The binder covers a surface of helices, short strands and loops on DNA polymerase subunit beta from a Chthoniobacterales bacterium, possibly a single domain of that protein. The binder is a nanobody, numbered sequentially rather than by an antibody scheme.

Target sequence: MSKIGSIEPTPRTGFVPGLESEWARFDVRRAWLFGSRAASSEASESDWDFLIEFSHPPSFDTFMSLKFSLEKRLNGLVDILSRSACTPRFLKAIESGLIDVT

Starting nanobody: QVQLQESGGGLVQAGSSLRLACAATGSISGIWYMGWYRQAPGKQRGMVAIIDNSGNTRYADSVKGRFTISRDNAKNTVYLQMNSLKPEDTATYYCHARIAIITPESLNKYRYWGQGTQVTVSS

Modelled complex:
């Protein structure tokens, strides 16, 4: 089956090194990319969607600081979903499209 | 679904103040945090101020000390008090809301944006 519209992500703002420093700095155990950027959708190229498993529950400040740090690194809007805030049904629905970026 | 309606934008001189309001309606009980982003021509949309449902706040460095976000839970409305406005504050200001619990039904509906209100600060 051919894909209708092989979709490229929006052009990157340059080389984006691994995000290991962010994961270590913000207590992230696992990180995945999902949504349109993971699927390379033609229709949506503006936002980055990350599923994050934190090692310990983050404070609001920690959560928002991670979001901002990623937005600076990726030069774009970032949305973060904490794995603990996602129902098992939701996680099942997206699991095949997750890209591990830890 | 959540609907967000902004108000309070306008054209003002540098040094002036404005107060933006964003009223949330619809399925609002699940909202975790609300706030304001802004976008100037040729720039990316960026965070200005965020407030969560417990009253914790976060501000962009460029607005700290000048802008104050507040929330009226009875009205499900957030406000942005913008003091000492500068020409670089000129932008479209967007209300933003994010829900706490993510289900398959909310896959593309866990974040919401208003239509935007223009703030123009002339020197």
């Amino acid at each position: 089956m051919s894909k209708i519209g092989s979709i490229e992500p929006t052009p990157r703002t340059g080389f984006v090194p691994g995000l290991e420093s962010e994961w270590a700095r913000f207590d992230v155990r696992r990180a995945w990319l999902f949504g349109s950027r993971a699927a390379s959708s033609e229709a949506s190229e503006s936002d980055w969607d990350f599923l994050i498993e934190f090692s310990h529950p983050p404070s609001f400040d920690t959560f928002m600081s991670l979001k901002f740090s990623l937005e600076k690194r990726l030069n774009g809007l970032v949305d973060i979903l904490s794995r603990s805030a996602c129902t098992p049904r939701f996680l099942k629905a997206i699991e095949s499209g997750l890209i591990d970026v830890t | 679904q959540v609907q967000l309606q902004e108000s309070g934008g306008g054209l003002v001189q540098a040094g002036s103040s404005l107060r933006l309001a964003c009223a949330a309606t619809g399925s609002i009980s699940g909202i975790w945090y609300m706030g304001w982003y802004r976008q100037a021509p040729g720039k990316q949309r960026g965070m200005v101020a965020i407030i969560d449902n417990s009253g914790n706040t976060r501000y962009a460095d460029s607005v700290k000390g000048r802008f104050t976000i507040s929330r009226d839970n009875a009205k499900n409305t957030v406000y942005l008090q913008m003091n000492s406005l500068k020409p670089e504050d000129t932008a479209t200001y967007y209300c933003h809301a994010r829900i706490a619990i993510i289900t398959p039904e909310s896959l593309n509906k866990y974040r919401y944006w208003g239509q935007g209100t223009q703030v123009t600060v002339s020197s």

On the target, a helix bearing F60, M64 and F68 meets the nanobody's CDR1, CDR2 and framework. CDR3 reaches across the acidic D47, D49 and D79 toward L81 and F90. All structures and outcomes here are computed, and none has been checked by experiment. Each mutant is built on the baseline, the best design so far, and compared with it. Replacements are always in the binder.

## Mutant 1: I101T

The I101T form is predicted to grip the target about as tightly as the baseline. In CDR3, I101 only grazes the target's A85 and T87, and the smaller, polar threonine grazes A85 alone. There seems to be little contact to lose in this arrangement, and I101 stays.

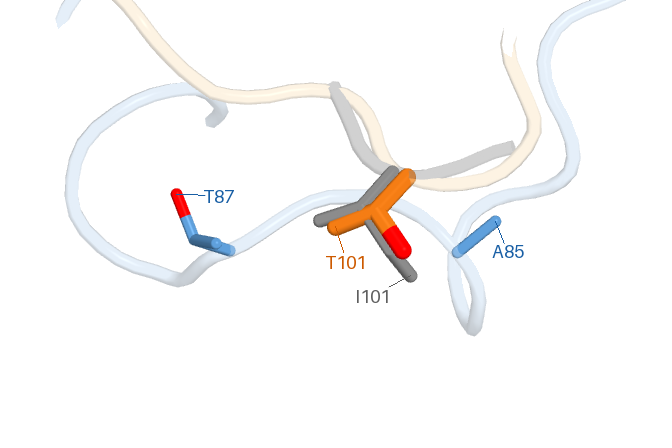
I101T near the target's A85 and T87, with the old side chain gray, the new one orange and target residues blue. Throughout, dashed lines are the polar contacts of just the one model drawn; the description keeps to bonds found in a majority of the models.

## Mutant 2: R58Q

Predicted affinity after R58Q stands level with the baseline. In CDR2, R58 hydrogen-bonds to the target's D61 backbone and S65 and rests against S65 and F68. Glutamine keeps those bonds, adds one to D61 and leans on M64 instead, while the binder's I102 loses some contact. The positive charge appears dispensable, but the replacement is not kept.

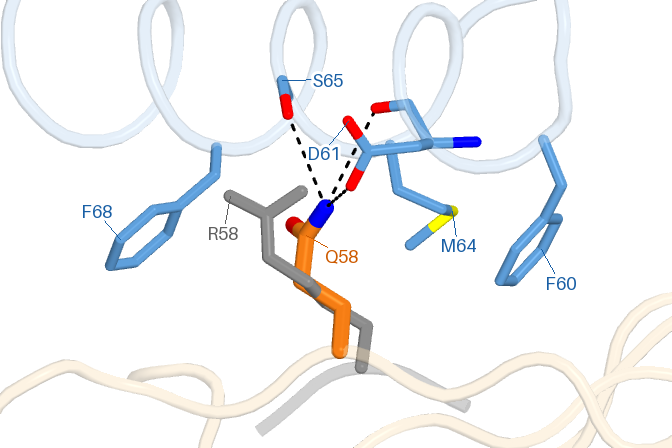
R58Q beside the target's D61, M64, S65 and F68.

## Mutant 3: Y33M

With Y33M, the modelled hold on the target is far looser. The CDR1 tyrosine lies against the target's F60 and M64, whereas methionine reaches only M64. A flexible chain probably cannot match a broad ring against F60, and a new contact between the binder's P104 and the target's A93 does not compensate.

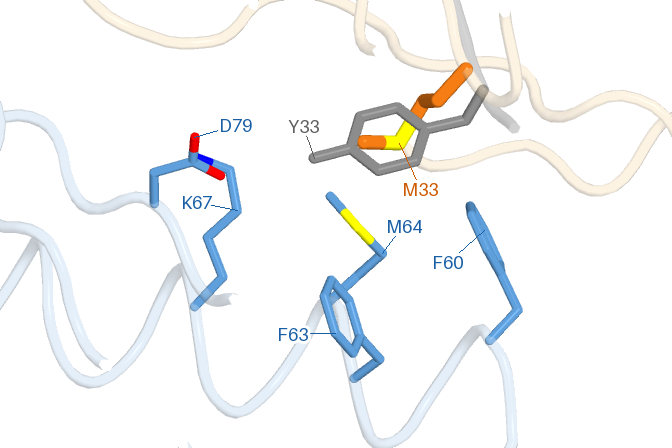
Y33M with the target's F60, F63, M64 and K67.

## Mutant 4: I102L and L107Q

For I102L with L107Q, the predicted binding outlook is neutral. Leucine at 102 still meets the target's L81 and F90 but gives up C86 and the backbone hydrogen bonds to A85 and T87. Glutamine at 107 stays against F90, and the binder's E105 loses its salt bridge to R89. The retained nonpolar contact may be enough, though neither replacement is adopted.

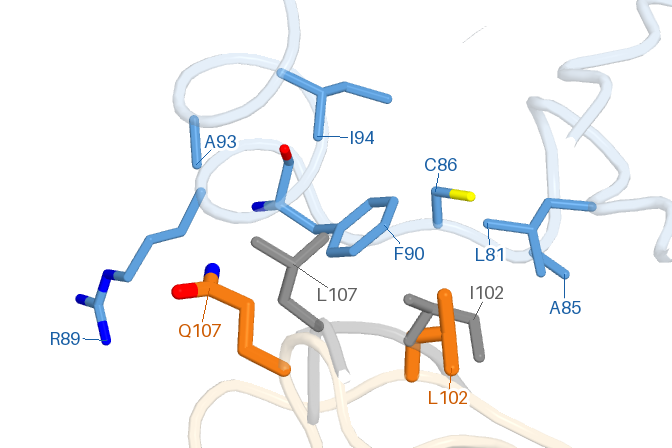
I102L and L107Q around the target's L81, C86, R89 and F90.

## Mutant 5: R98D

The R98D form is predicted to grip far less tightly. R98 in CDR3 makes a salt bridge with the target's D79 and a hydrogen bond to the I80 backbone. With aspartate, the model cannot place the binder reliably, so there are no new contacts to read. Repulsion from D79 and loss of the backbone bond are plausible causes.

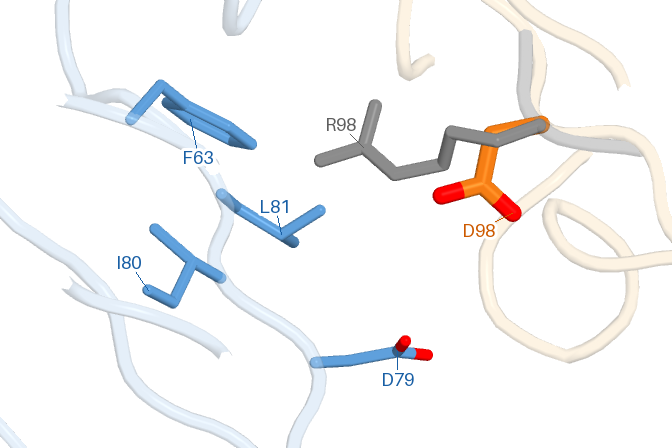
R98D near the target's F63, D79, I80 and L81.

## Mutant 6: I102F and T103F

Computed affinity after I102F and T103F roughly matches the baseline. F102 covers the target's L81, C86 and F90 as isoleucine does, but without the backbone hydrogen bonds. Position 103 remains peripheral, and the binder's L107 picks up I94. The extra bulk brings no evident benefit, so the baseline stands.

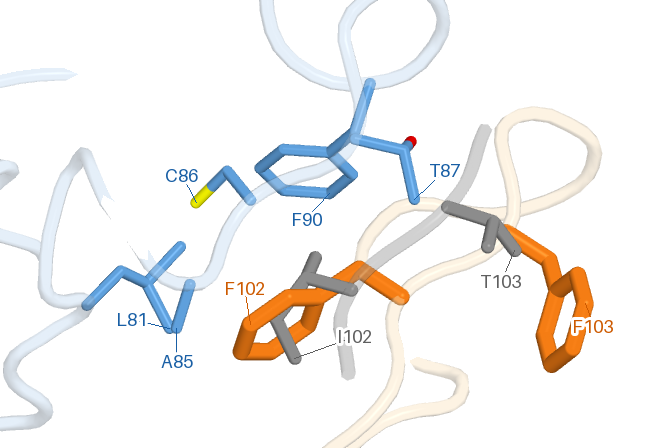
I102F and T103F by the target's L81, C86, T87 and F90.

## Mutant 7: Y110F

Y110F leaves the predicted hold neither tighter nor looser. Removing the hydroxyl from this CDR3 residue costs a hydrogen bond to the target's D49, but the ring still lies over D79 and L81. That bond seems to add little, and Y110 remains.

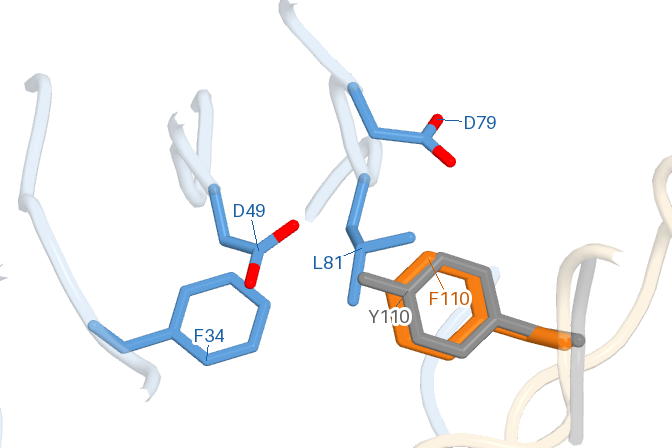
Y110F among the target's F34, D49, D79 and L81.

## Mutant 8: R58Y

For R58Y, the predicted binding outlook is positive. Tyrosine gives up arginine's bond to the target's D61 backbone and its F68 contact, but lies along D61, M64 and S65 and still hydrogen-bonds to S65. Elsewhere, the binder's Y37 gains a bond to E71 and P104 reaches A93, while I102 loses its A85 and C86 contacts.

Glutamine also reaches M64 and S65 without a gain, which suggests that the ring's broad face is what suits this helix. This mutant becomes the baseline.

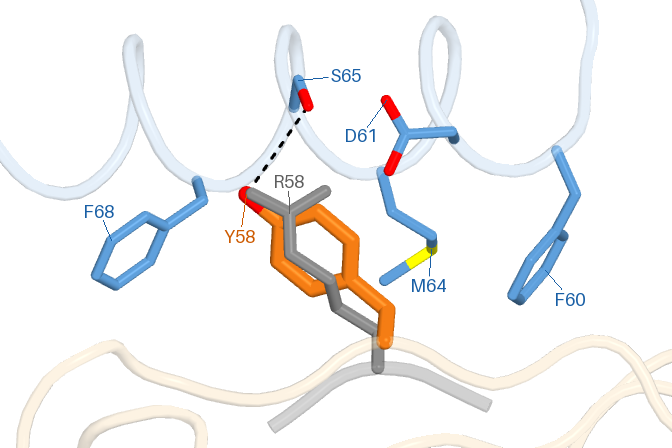
R58Y against the target's D61, M64, S65 and F68.

## Mutant 9: R111K

The R111K form is expected to grip just as tightly as the baseline. Lysine preserves this CDR3 position's salt bridges to the target's D47, D49 and D79. Either positive side chain appears to serve the acidic cluster, and R111 stays.

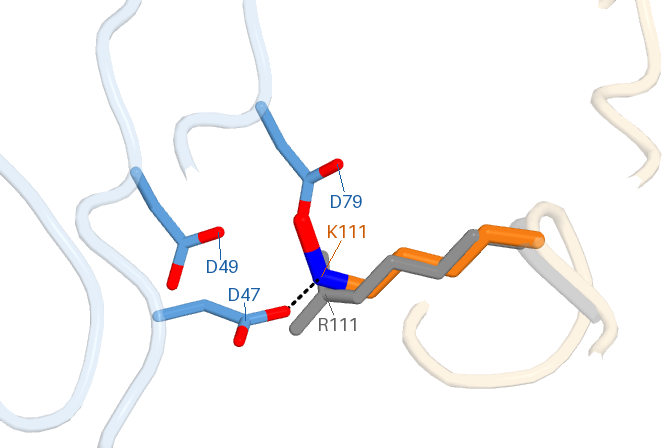
R111K facing the target's D47, D49 and D79.

## Mutant 10: Y33H and E105D

Predicted affinity after Y33H and E105D falls far below the baseline. The smaller, more polar histidine keeps no lasting contact with the target's F60 or M64, and the shorter aspartate loses the salt bridge to R89. Framework hydrogen bonds to E71 and N75 also disappear. The Y33M result makes position 33 a likely contributor, but this pair does not separate the effects.

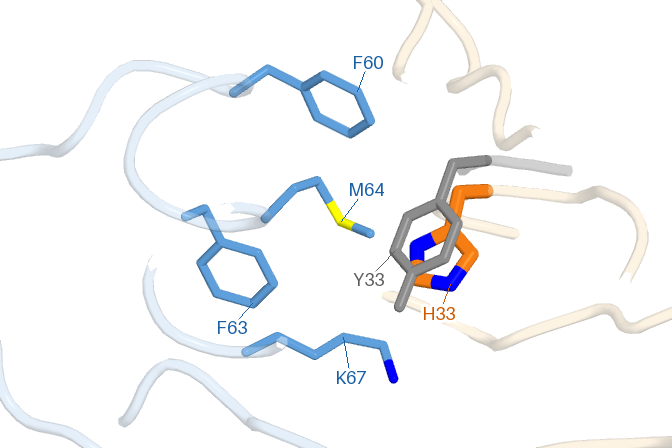
Y33H with the target's F60, F63, M64 and K67.

## Mutant 11: R98P

R98P makes the modelled hold far looser. Proline cannot donate arginine's hydrogen bond to the target's I80 backbone, and it only brushes D79. The binder settles differently, and its Y58 loses the bond to S65. Both aspartate and proline lack arginine's long, positive donor side chain, although proline may also distort CDR3.

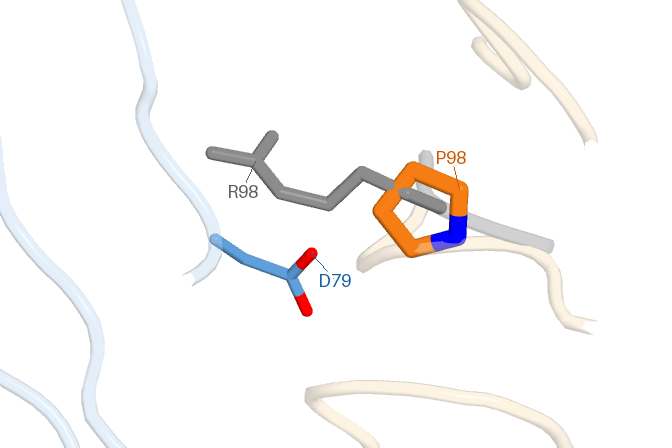
R98P near the target's D79, with the old binder superimposed on the new pose.

## Mutant 12: T57D and P104N

For T57D with P104N, the predicted binding outlook is strongly negative. In CDR3, P104 nestles against the target's R89, F90 and A93, while asparagine only skims that region. D57 in CDR2 brings a negative charge near the target's D61. The binder moves, and its R98 loses the I80 bond. Charge repulsion, lost packing or a more flexible loop could each contribute.

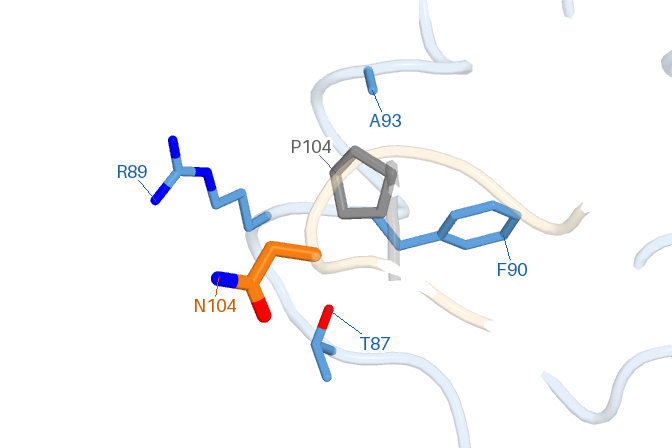
P104N beside the target's T87, R89, F90 and A93.

## Mutant 13: D52N and I102S

The form with D52N and I102S is predicted to grip more tightly. In CDR2, N52 touches the target's F60 as aspartate does, but without a charge. Serine at 102 leaves L81 and F90 and only grazes A85 and T87. CDR3 rearranges, so that the binder's I101 now sits against L81, A85 and C86 while P104 releases R89, F90 and A93.

The gain may come from I101 taking over the nonpolar patch, from removing a charge beside F60, or from both. The pair is carried into the new baseline.

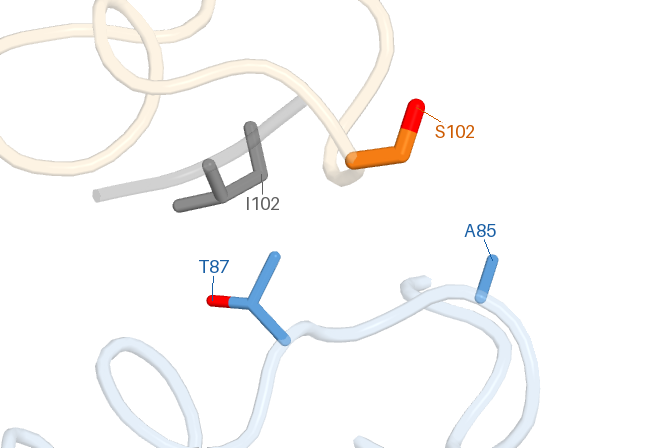
I102S near the target's A85 and T87, with the old binder superimposed on the new pose.

## Mutant 14: Y110F

Computed affinity after Y110F, now in the rearranged loop, stands level with the baseline. The hydrogen bond to the target's D49 is again lost, while the ring keeps D79, L81 and its newer neighbor F90. The hydroxyl again looks optional, and the baseline is unchanged.

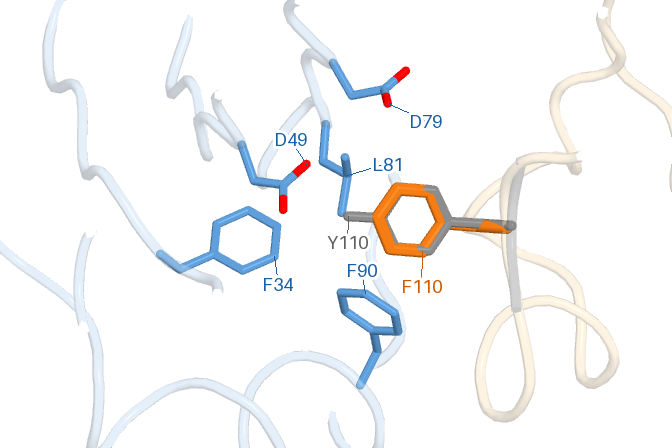
Y110F among the target's D49, D79, L81 and F90.

## Mutant 15: S106E and L107R

S106E with L107R loosens the predicted hold. S106 lightly touches the target's F90, and glutamate finds no stable partner. L107 rests against R89 and F90, but arginine keeps only F90. The binder's I101 also loses A85, and Y110 loses F90. Charges may suit this largely nonpolar patch poorly, especially a positive one near R89, though neither replacement is tested alone.

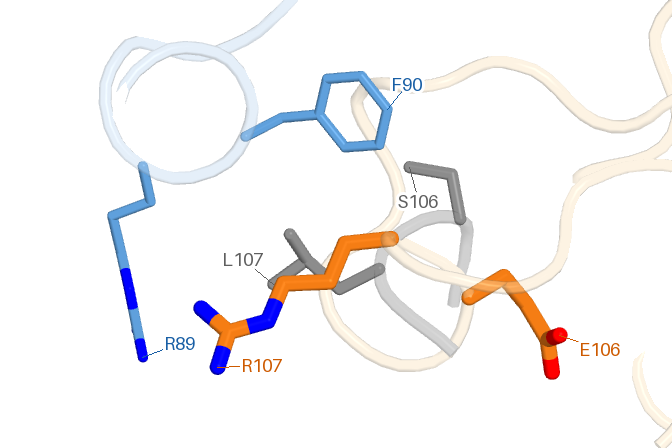
S106E and L107R by the target's R89 and F90.

## Mutant 16: Y33E and I101N

For Y33E with I101N, the predicted binding outlook is strongly negative. Glutamate leaves the target's F60 and scarcely reaches M64, while asparagine abandons L81, A85, C86 and F90. The binder reorients, and its W32 loses F60 and F63. Polar groups at both nonpolar patches probably explain the drop, in unknown shares. The earlier tolerance of I101T says little here, because I101 was then peripheral.

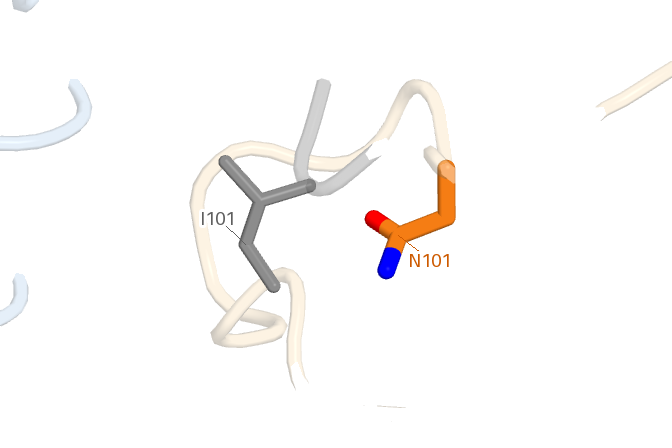
I101N, with the old binder superimposed on the new pose and no target residue close enough to draw.

## What the target favors

The best design is mutant 13, carrying D52N, R58Y and I102S. It is predicted to bind far better than the starting nanobody, with a confidently modelled interface.

Final nanobody: QVQLQESGGGLVQAGSSLRLACAATGSISGIWYMGWYRQAPGKQRGMVAIINNSGNTYYADSVKGRFTISRDNAKNTVYLQMNSLKPEDTATYYCHARIAISTPESLNKYRYWGQGTQVTVSS

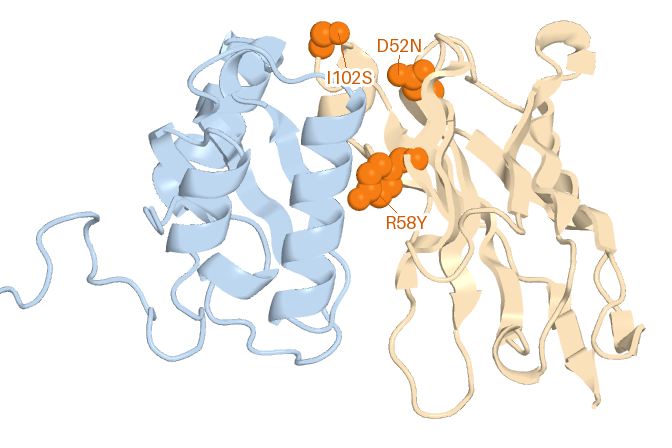
The final complex, with the target pale blue, the binder pale orange and side chains that differ from the start as orange spheres.

Along the target helix from F60 to F68, the predictions favor large aromatic side chains: tyrosine at binder position 33 against F60 and M64, and at 58 along D61, M64 and S65. The neighboring W32 and the framework contacts with K67 and L77 are present at both start and finish but are untested.

By the target's acidic cluster, they favor arginine at 98 to bond with the I80 backbone, arginine or lysine at 111, and a ring at 110, with or without its hydroxyl. The patch around L81 and F90 appears to want nonpolar cover from CDR3, finally supplied by I101, L107 and Y110. Serine at 102 is supported only together with N52.

The predictions argue against losing the tyrosine at 33 or putting aspartate or proline at 98. On the weaker evidence of paired replacements, they also discourage charges at 106 and 107, T57D with P104N, and a polar residue at 101 once that position covers the patch.